Engineer: The binder covers a mostly helical surface, with hydrophobic patches beside several glutamates, on an archaeal HEAT repeat domain-containing protein.

The target sequence is: MRVDSMSVADRVPGVSEYGSVDPAPPSRETNVSSLRTTLLDENSKMFERMRAVFSLRNDRSSEAVSALCEGFKASSALLRHELAYVLGQMQDNLAVPTLIDVLSDESEHVMVRHEAAEALGAIGDRTARPVLQQFLTDPLPEVSESCEVALDLLALCDEPTEIDW

The starting minibinder, 73 residues long, is: MKLKLKEVIEQLKEALKDEKSSFVKIILAELLFLIKKLEIEMDEDDEEFDEIAEYYTKRVLKEFEKAREKRKK

In silico complex, binder last:
């Protein structure tokens, strides 16, 4: 039986420990190498690949982040979208170079690029600032507006408001 | 309660037609993307299809409600 960290009686089905509604539950498999293999296997059912994504997110190790980043070679735009989504939730700087590449790839699906920009903002690593600034003028509003929001989030990280000494 | 995926797609297209808020437009476009790609990637008769589609709809509706409450000022 899998439950979030909160009371089972108060949850909608599928609400994760990150507060998100996920399309699939985490896999029962806990071995990162095995989860990586499933994620990268184009012959596995989409449902099982999604379950691997959410198990890797919950693992949080650097190996799990690296596996998720490798997943962007998937042929499925839906899966690539979910990879960017969970990397933004994990907020691990290890993902930043991959997310920059995704945002910068103008042949990538607009909604995947959108999600990568949001993930960069959520992670808050300032090394993403130049690429976010570059795509402020992207003709697709899904991209340009997510870059604007991400830059606003980075600026908030620069100016702590609660510290007086 | 089960929504037909085609009906959800049509409702989203109609909502996008006159929506003026770019933030709301982007949220609705994300839901349309998720459902349309799911339809392409999976057989509608697959047992998991209905479950995945339901959870995606719930995810986006939850984000939409959260965004509307913040926009209330």
């Amino acid at each position: 039986m899998r439950v979030d960290s909160m009371s089972v009686a108060d949850r909608v089905p599928g609400v994760s420990e990150y507060g998100s509604v996920d399309p699939a539950p985490p896999s029962r498999e806990t071995n990162v190498s095995s989860l990586r293999t499933t994620l990268l296997d184009e012959n596995s059912k989409m449902f099982e690949r999604m379950r691997a994504v959410f198990s890797l997110r919950n693992d949080r190790s650097s190996e799990a982040v690296s596996a998720l980043c490798e997943g962007f070679k998937a042929s499925s735009a839906l899966l690539r979208h979910e990879l960017a989504y969970v990397l933004g939730q994990m907020q691990d700087n290890l993902a930043v170079p991959t997310l920059i590449d995704v945002l910068s790839d103008e042949s990538e699906h607009v909604m995947v690029r959108h999600e990568a920009a949001e993930a960069l903002g959520a992670i808050g690593d300032r090394t993403a600032r130049p690429v976010l600034q570059q795509f402020l003028t992207d003709p697709l509003p899904e991209v340009s507006e997510s870059c604007e929001v991400a830059l606003d989030l980075l600026a908030l990280c620069d100016e702590p408001t609660e510290i007086d000494w | 309660m089960k929504l037909k995926l085609k009906e959800v797609i049509e409702q989203l297209k109609e909502a996008l037609k006159d929506e003026k808020s770019s933030f709301v437009k982007i949220i609705l476009a994300e839901l349309l993307f998720l459902i349309k790609k799911l339809e392409i990637e999976m057989d509608e008769d697959d047992e998991e299809f209905d479950e995945i589609a339901e959870y995606y709809t719930k995810r986006v509706l939850k984000e939409f409600e959260k965004a509307r409450e913040k926009r209330k000022k």

Analyst: Every structure and binding verdict here comes from computation rather than experiment. Each trial alters the best binder so far, the incumbent, and is compared with it.

Engineer: For the E30R, E41L and E48D variant, which way does binding go?

Analyst: Sharply downward, in the prediction. Originally, binder Glu30 and Glu41 hydrogen-bond to target His81 and Ser76 respectively, and binder Glu48 forms a salt bridge with target Lys45. Charge reversal, a nonpolar side chain and a shorter acid could disrupt those links, though no reliable pose emerges to confirm it.

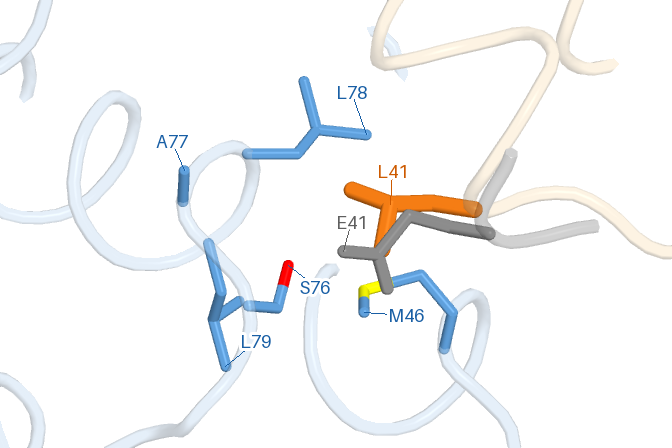
E41L is shown near target Ser76 and Leu78, with the old side chain gray, the new one orange and target residues blue. In every panel, a dashed line is a polar contact in that particular model; the description keeps to bonds found in a majority of the models.

Engineer: Is the effect of I26V, F33Y, Y56F and R59T positive, negative or null?

Analyst: Strongly negative for predicted affinity. Binder Tyr56 and Arg59 normally engage target Glu82 through a hydrogen bond and a salt bridge. The variant's placement is uncertain, but it lacks both the hydroxyl and the charge involved.

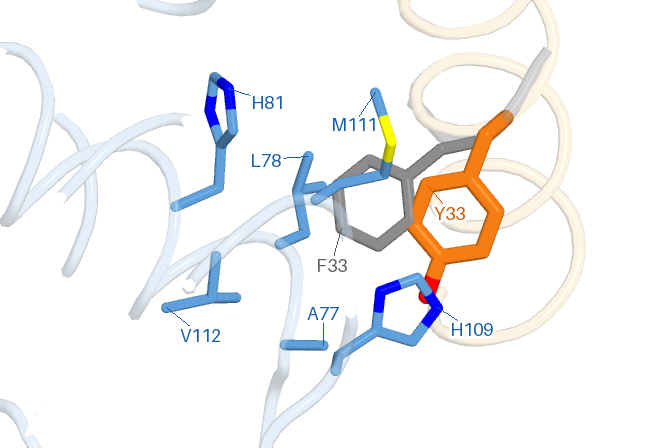
F33Y is shown with target Ala77, His81, His109 and Met111.

Engineer: Would E30T, I52Y and R59M help or hurt the interaction?

Analyst: Hurt badly, the model predicts, leaving no dependable pose. Methionine cannot reproduce binder Arg59's salt bridge, and threonine may be too short to reach target His81.

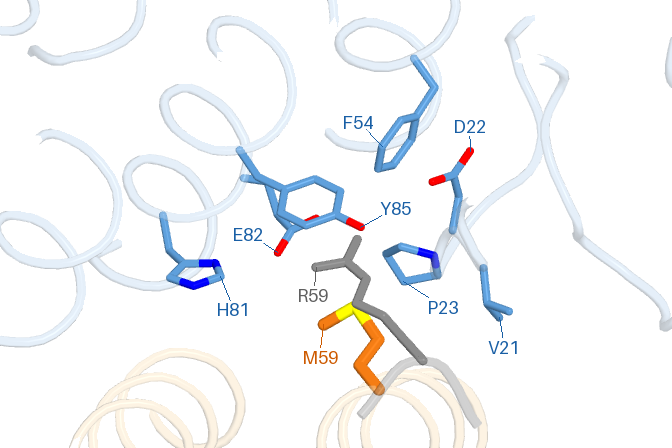
R59M is shown with target Val21, Glu82 and Tyr85.

Engineer: Which direction does affinity move with A29D, F33L, K37M and E48I?

Analyst: Far downward, as computed. In binder helix 2, Phe33 lies against target Ala77, His81, His109 and Met111, while the smaller leucine keeps only His109 and Met111. Binder Met37 adds contact with target His109, but binder Ile48 gives up the salt bridge to target Lys45. No single change can be blamed.

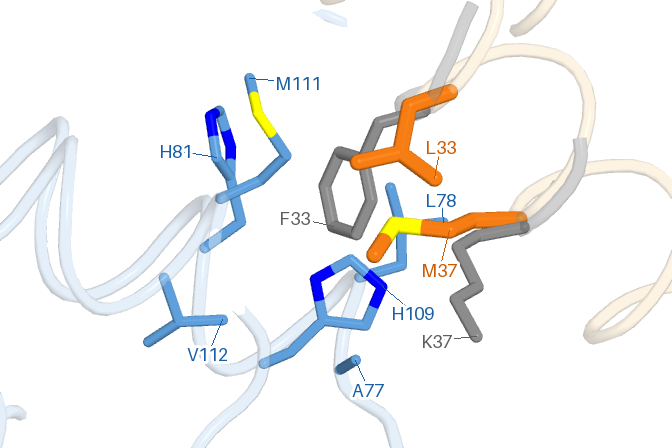
F33L and K37M are shown with target Ala77, Leu78, His109 and Met111.

Engineer: Does the F33E, E48F, I52V and K62I variant improve on the incumbent?

Analyst: No, it is a large predicted step backward, with no trustworthy placement. It puts a charge where binder Phe33 offers an aromatic face and trims binder Ile52, which rests on target Pro23, Phe47 and Met50. Both could cost hydrophobic packing.

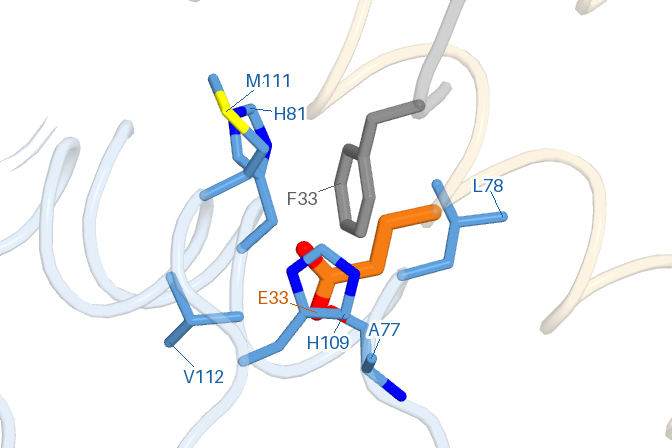
F33E is shown with target His81, His109 and Met111.

Engineer: Do A29V, Y56W and K58M weaken binding?

Analyst: Yes, greatly, in the model. Binder Ala29 and Lys58 only graze the target, whereas Tyr56, in helix 3, fits among target Pro23, Met50, Leu78 and Glu82. Tryptophan may be too bulky there, but the new contacts are unresolved.

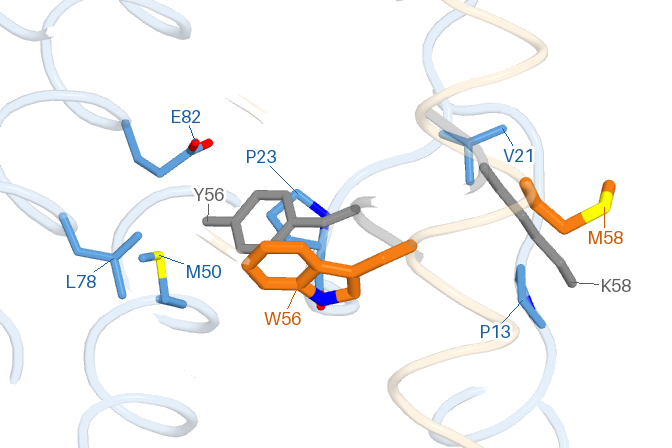
Y56W and K58M are shown with target Val21, Pro23, Met50 and Glu82.

Engineer: For L38D, Y55V, R59E and E63L, what is the direction of any shift in binding?

Analyst: Steeply downward, by prediction, and no clear pose remains. Binder Glu59 would face target Glu82, plausibly turning attraction into repulsion. Binder Asp38 would also bring a charge against hydrophobic target Leu78.

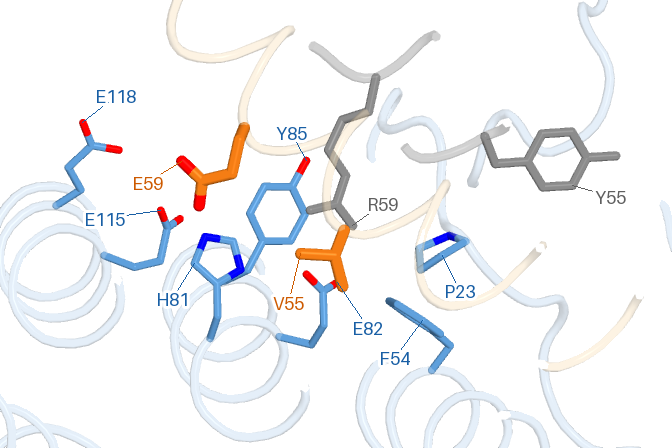
R59E and Y55V are shown with target Pro23, Glu82 and Tyr85.

Engineer: Are E30A, K37Q and I52Y positive, negative or null for affinity?

Analyst: Heavily negative, as modelled. Binder Ala30 loses the hydrogen bond to target His81, and binder Gln37 no longer reaches target Ala77. Binder Tyr52 keeps isoleucine's partners, but nearby the salt bridge to target Lys45 disappears, as does binder Tyr56's contact with target Met50.

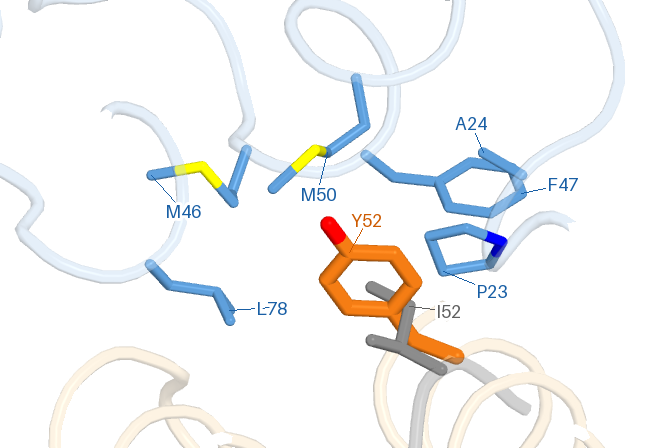
I52Y is shown with target Pro23, Phe47 and Met50.

Engineer: Would F33S, E41L and I52D help or hurt?

Analyst: They are expected to hurt severely. The variant cannot be placed reliably, but small polar side chains at binder positions 33 and 52 would probably strip hydrophobic contact from both interface helices.

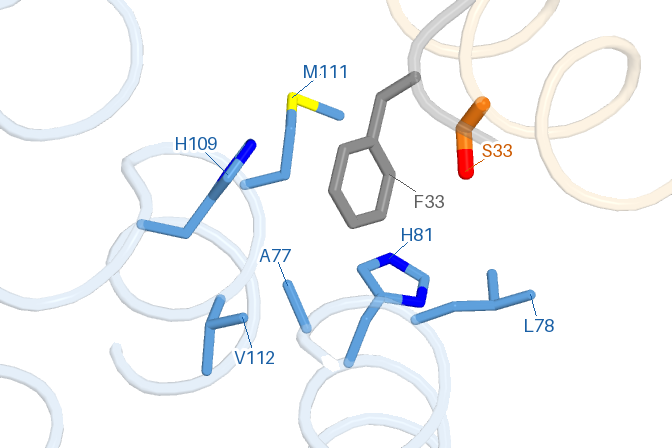
F33S is shown with target Ala77, His81 and Met111.

Engineer: Where does affinity move with E30R, L38S, D46S and I52L?

Analyst: Far downward, in the prediction. Binder Glu30 sits near target Glu115, so arginine might seem a better match, yet it could sacrifice the bond to target His81. Binder Ser38 also offers target Leu78 less surface. Without a settled pose, these remain inferences.

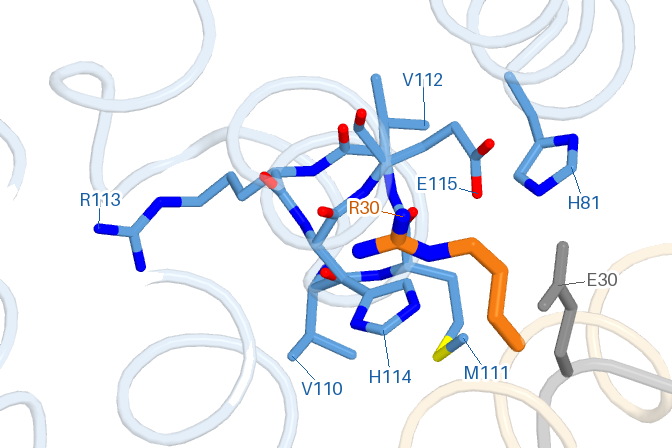
E30R is shown with target His81, His114 and Glu115.

Engineer: Is the S22H, L34Q and E48K variant an improvement on the incumbent?

Analyst: No, a major computed setback, with the bound arrangement unclear. Binder Ser22 ordinarily hydrogen-bonds to target Glu145, and binder Leu34 leans on target His81. Both contacts are at risk, while binder Lys48 could repel target Lys45.

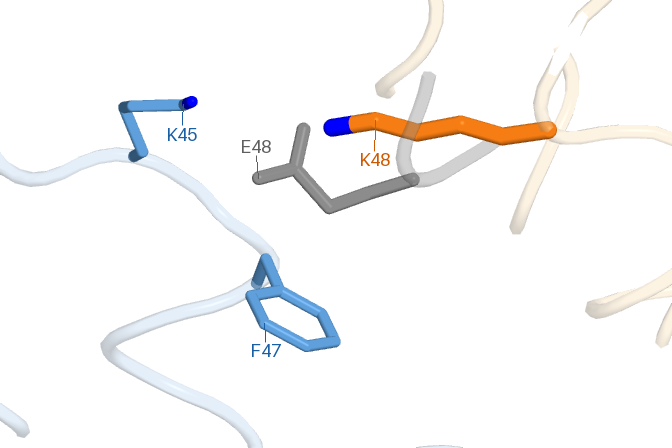
E48K is shown with target Lys45 and Phe47.

Engineer: Do I26D, L38I, Y56M and E63V weaken binding?

Analyst: Yes, predicted binding falls a long way, and no convincing pose forms. Binder Ile26 lies against target Glu142 and Glu145, where aspartate would probably be repelled. Methionine also lacks the hydroxyl that binder Tyr56 offers target Glu82.

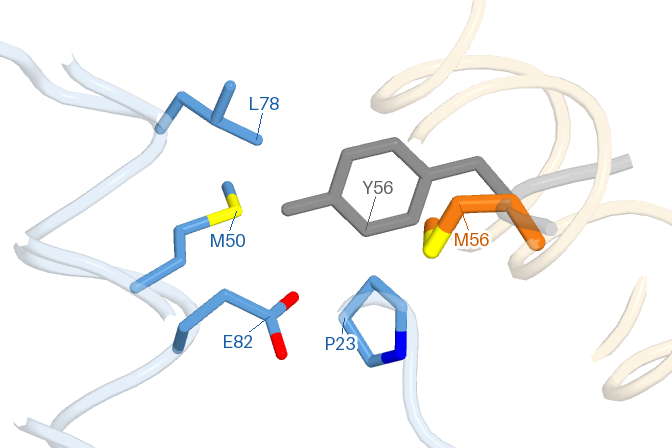
Y56M is shown with target Pro23, Met50, Leu78 and Glu82.

Engineer: For F23Y, A29S, K37S and L61Y, which way does binding go?

Analyst: Upward: predicted binding improves, and this becomes the incumbent. Binder Phe23 only brushes target Glu145, but Tyr23 hydrogen-bonds to target Glu118, bonds through its backbone to target Glu145 and rests on target Val149. Binder Glu30 also gains a hydrogen bond to target His114.

Binder Ser29 and Tyr61 make little or no contact, and Ser37 still meets target Leu78, while the salt bridge to target Lys45 is lost. Tyr23's added hydroxyl is a plausible source of the gain, but it is never tested alone.

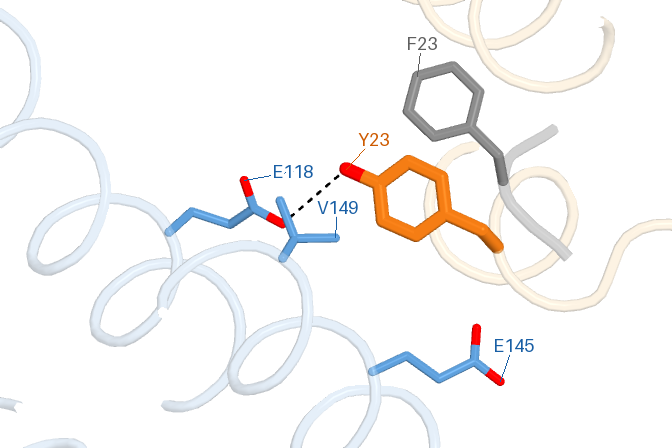
F23Y is shown with target Glu118, Glu145 and Val149.

Engineer: Is the effect of E41D, M42F and E47H positive, negative or null?

Analyst: Positive for modelled affinity, so these changes also carry forward. Binder Asp41 keeps the hydrogen bond to target Ser76 and adds packing against target Met46 and Leu78. In the adjoining binder loop, Phe42 meets target Met46 and Phe47, as methionine does, while His47 makes no lasting contact. Binder Glu51 now touches target Phe47 too. The shorter acid and rigid ring may fit this patch more snugly, though their contributions cannot be separated.

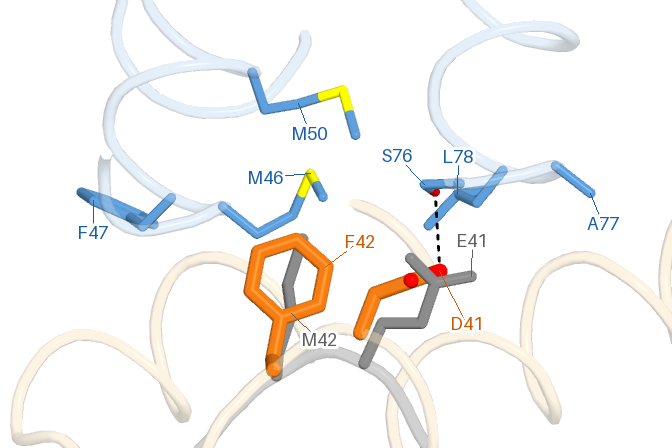
M42F and E41D are shown with target Met46, Phe47, Ser76 and Leu78.

Engineer: Would E30R, F33Y, L34F and E48T help or hurt?

Analyst: Hurt greatly, by prediction. Binder Glu30, Phe33 and Leu34 all meet target His81. Enlarging them together may crowd it and break Glu30's hydrogen bonds, though the variant's geometry is uncertain.

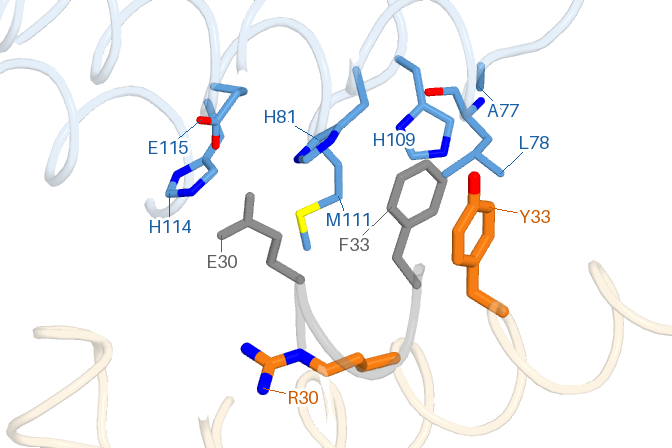
E30R and F33Y are shown with target His81, Met111 and His114.

Engineer: Which direction does affinity take with I27L, L34K, F42E and E51K?

Analyst: Sharply downward, as computed, without a credible pose. Binder Glu51 forms a salt bridge with target Arg51, which lysine would likely repel. Charges at binder positions 34 and 42 also replace nonpolar packing surfaces.

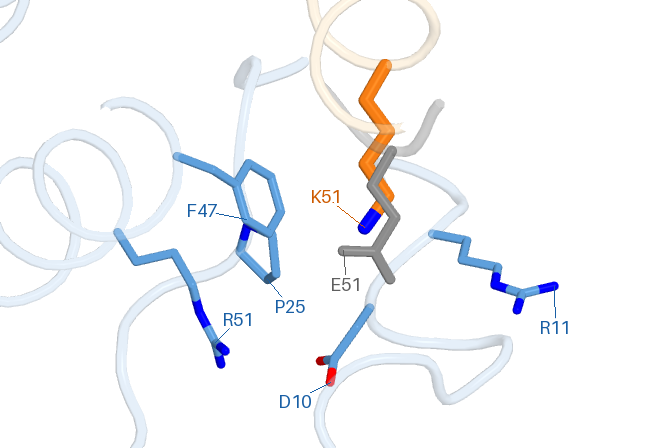
E51K is shown with target Phe47 and Arg51.

Engineer: Does the L3E, E44L and F49K variant improve on the incumbent?

Analyst: No, it is predicted to be far worse. None of these positions steadily touches the target before or after, yet the pose shifts and binder Tyr23 loses its bonds to target Glu118 and Glu145. Direct contacts do not explain the shift; replacing hydrophobic residues with charges might disturb the binder's own fold.

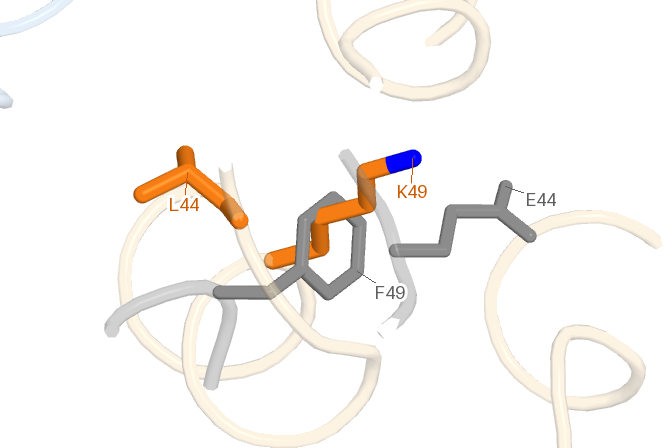
E44L and F49K are shown, with no target residue close enough to draw.

Engineer: Which design is best overall?

Analyst: The one carrying F23Y, A29S, K37S, E41D, M42F, E47H and L61Y. It is predicted to bind far better than the start, with a confidently modelled interface.

Its sequence is: MKLKLKEVIEQLKEALKDEKSSYVKIILSELLFLIKSLEIDFDEDDHEFDEIAEYYTKRVYKEFEKAREKRKK

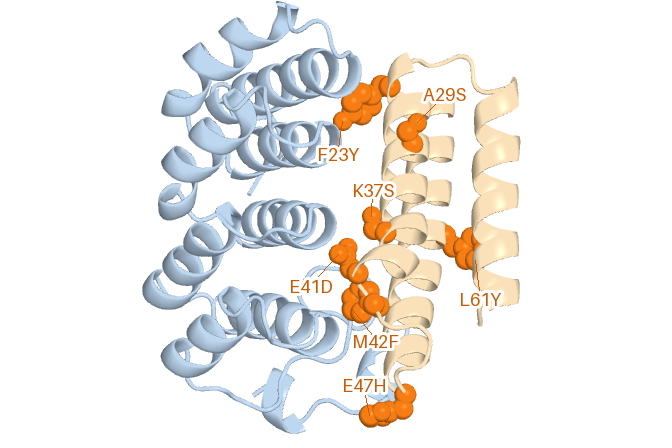
The final complex shows the target in pale blue and the binder in pale orange, with side chains that differ from the start as orange spheres.

Engineer: What does this target want from a binder?

Analyst: The predictions favor hydrogen-bond donors facing its glutamates and hydrophobic side chains on its nonpolar patches, although grouped changes leave individual preferences tentative. On binder helix 2, that means hydroxyls on Ser22 and Tyr23, nonpolar Ile26, Phe33 and Leu34, and Glu30 as an acceptor for target His81 and His114. A short acid at binder position 41 and an aromatic ring at 42 suit the patch around target Met46.

On binder helix 3, they favor hydrophobic Ile52 against target Phe47, acidic Glu51 beside target Arg51, and Tyr56 and Arg59 engaging target Glu82. They argue against reversing salt-bridge charges, putting charges on hydrophobic contacts, shrinking binder Phe33 and, more tentatively, charging hydrophobic residues that may support the binder's fold.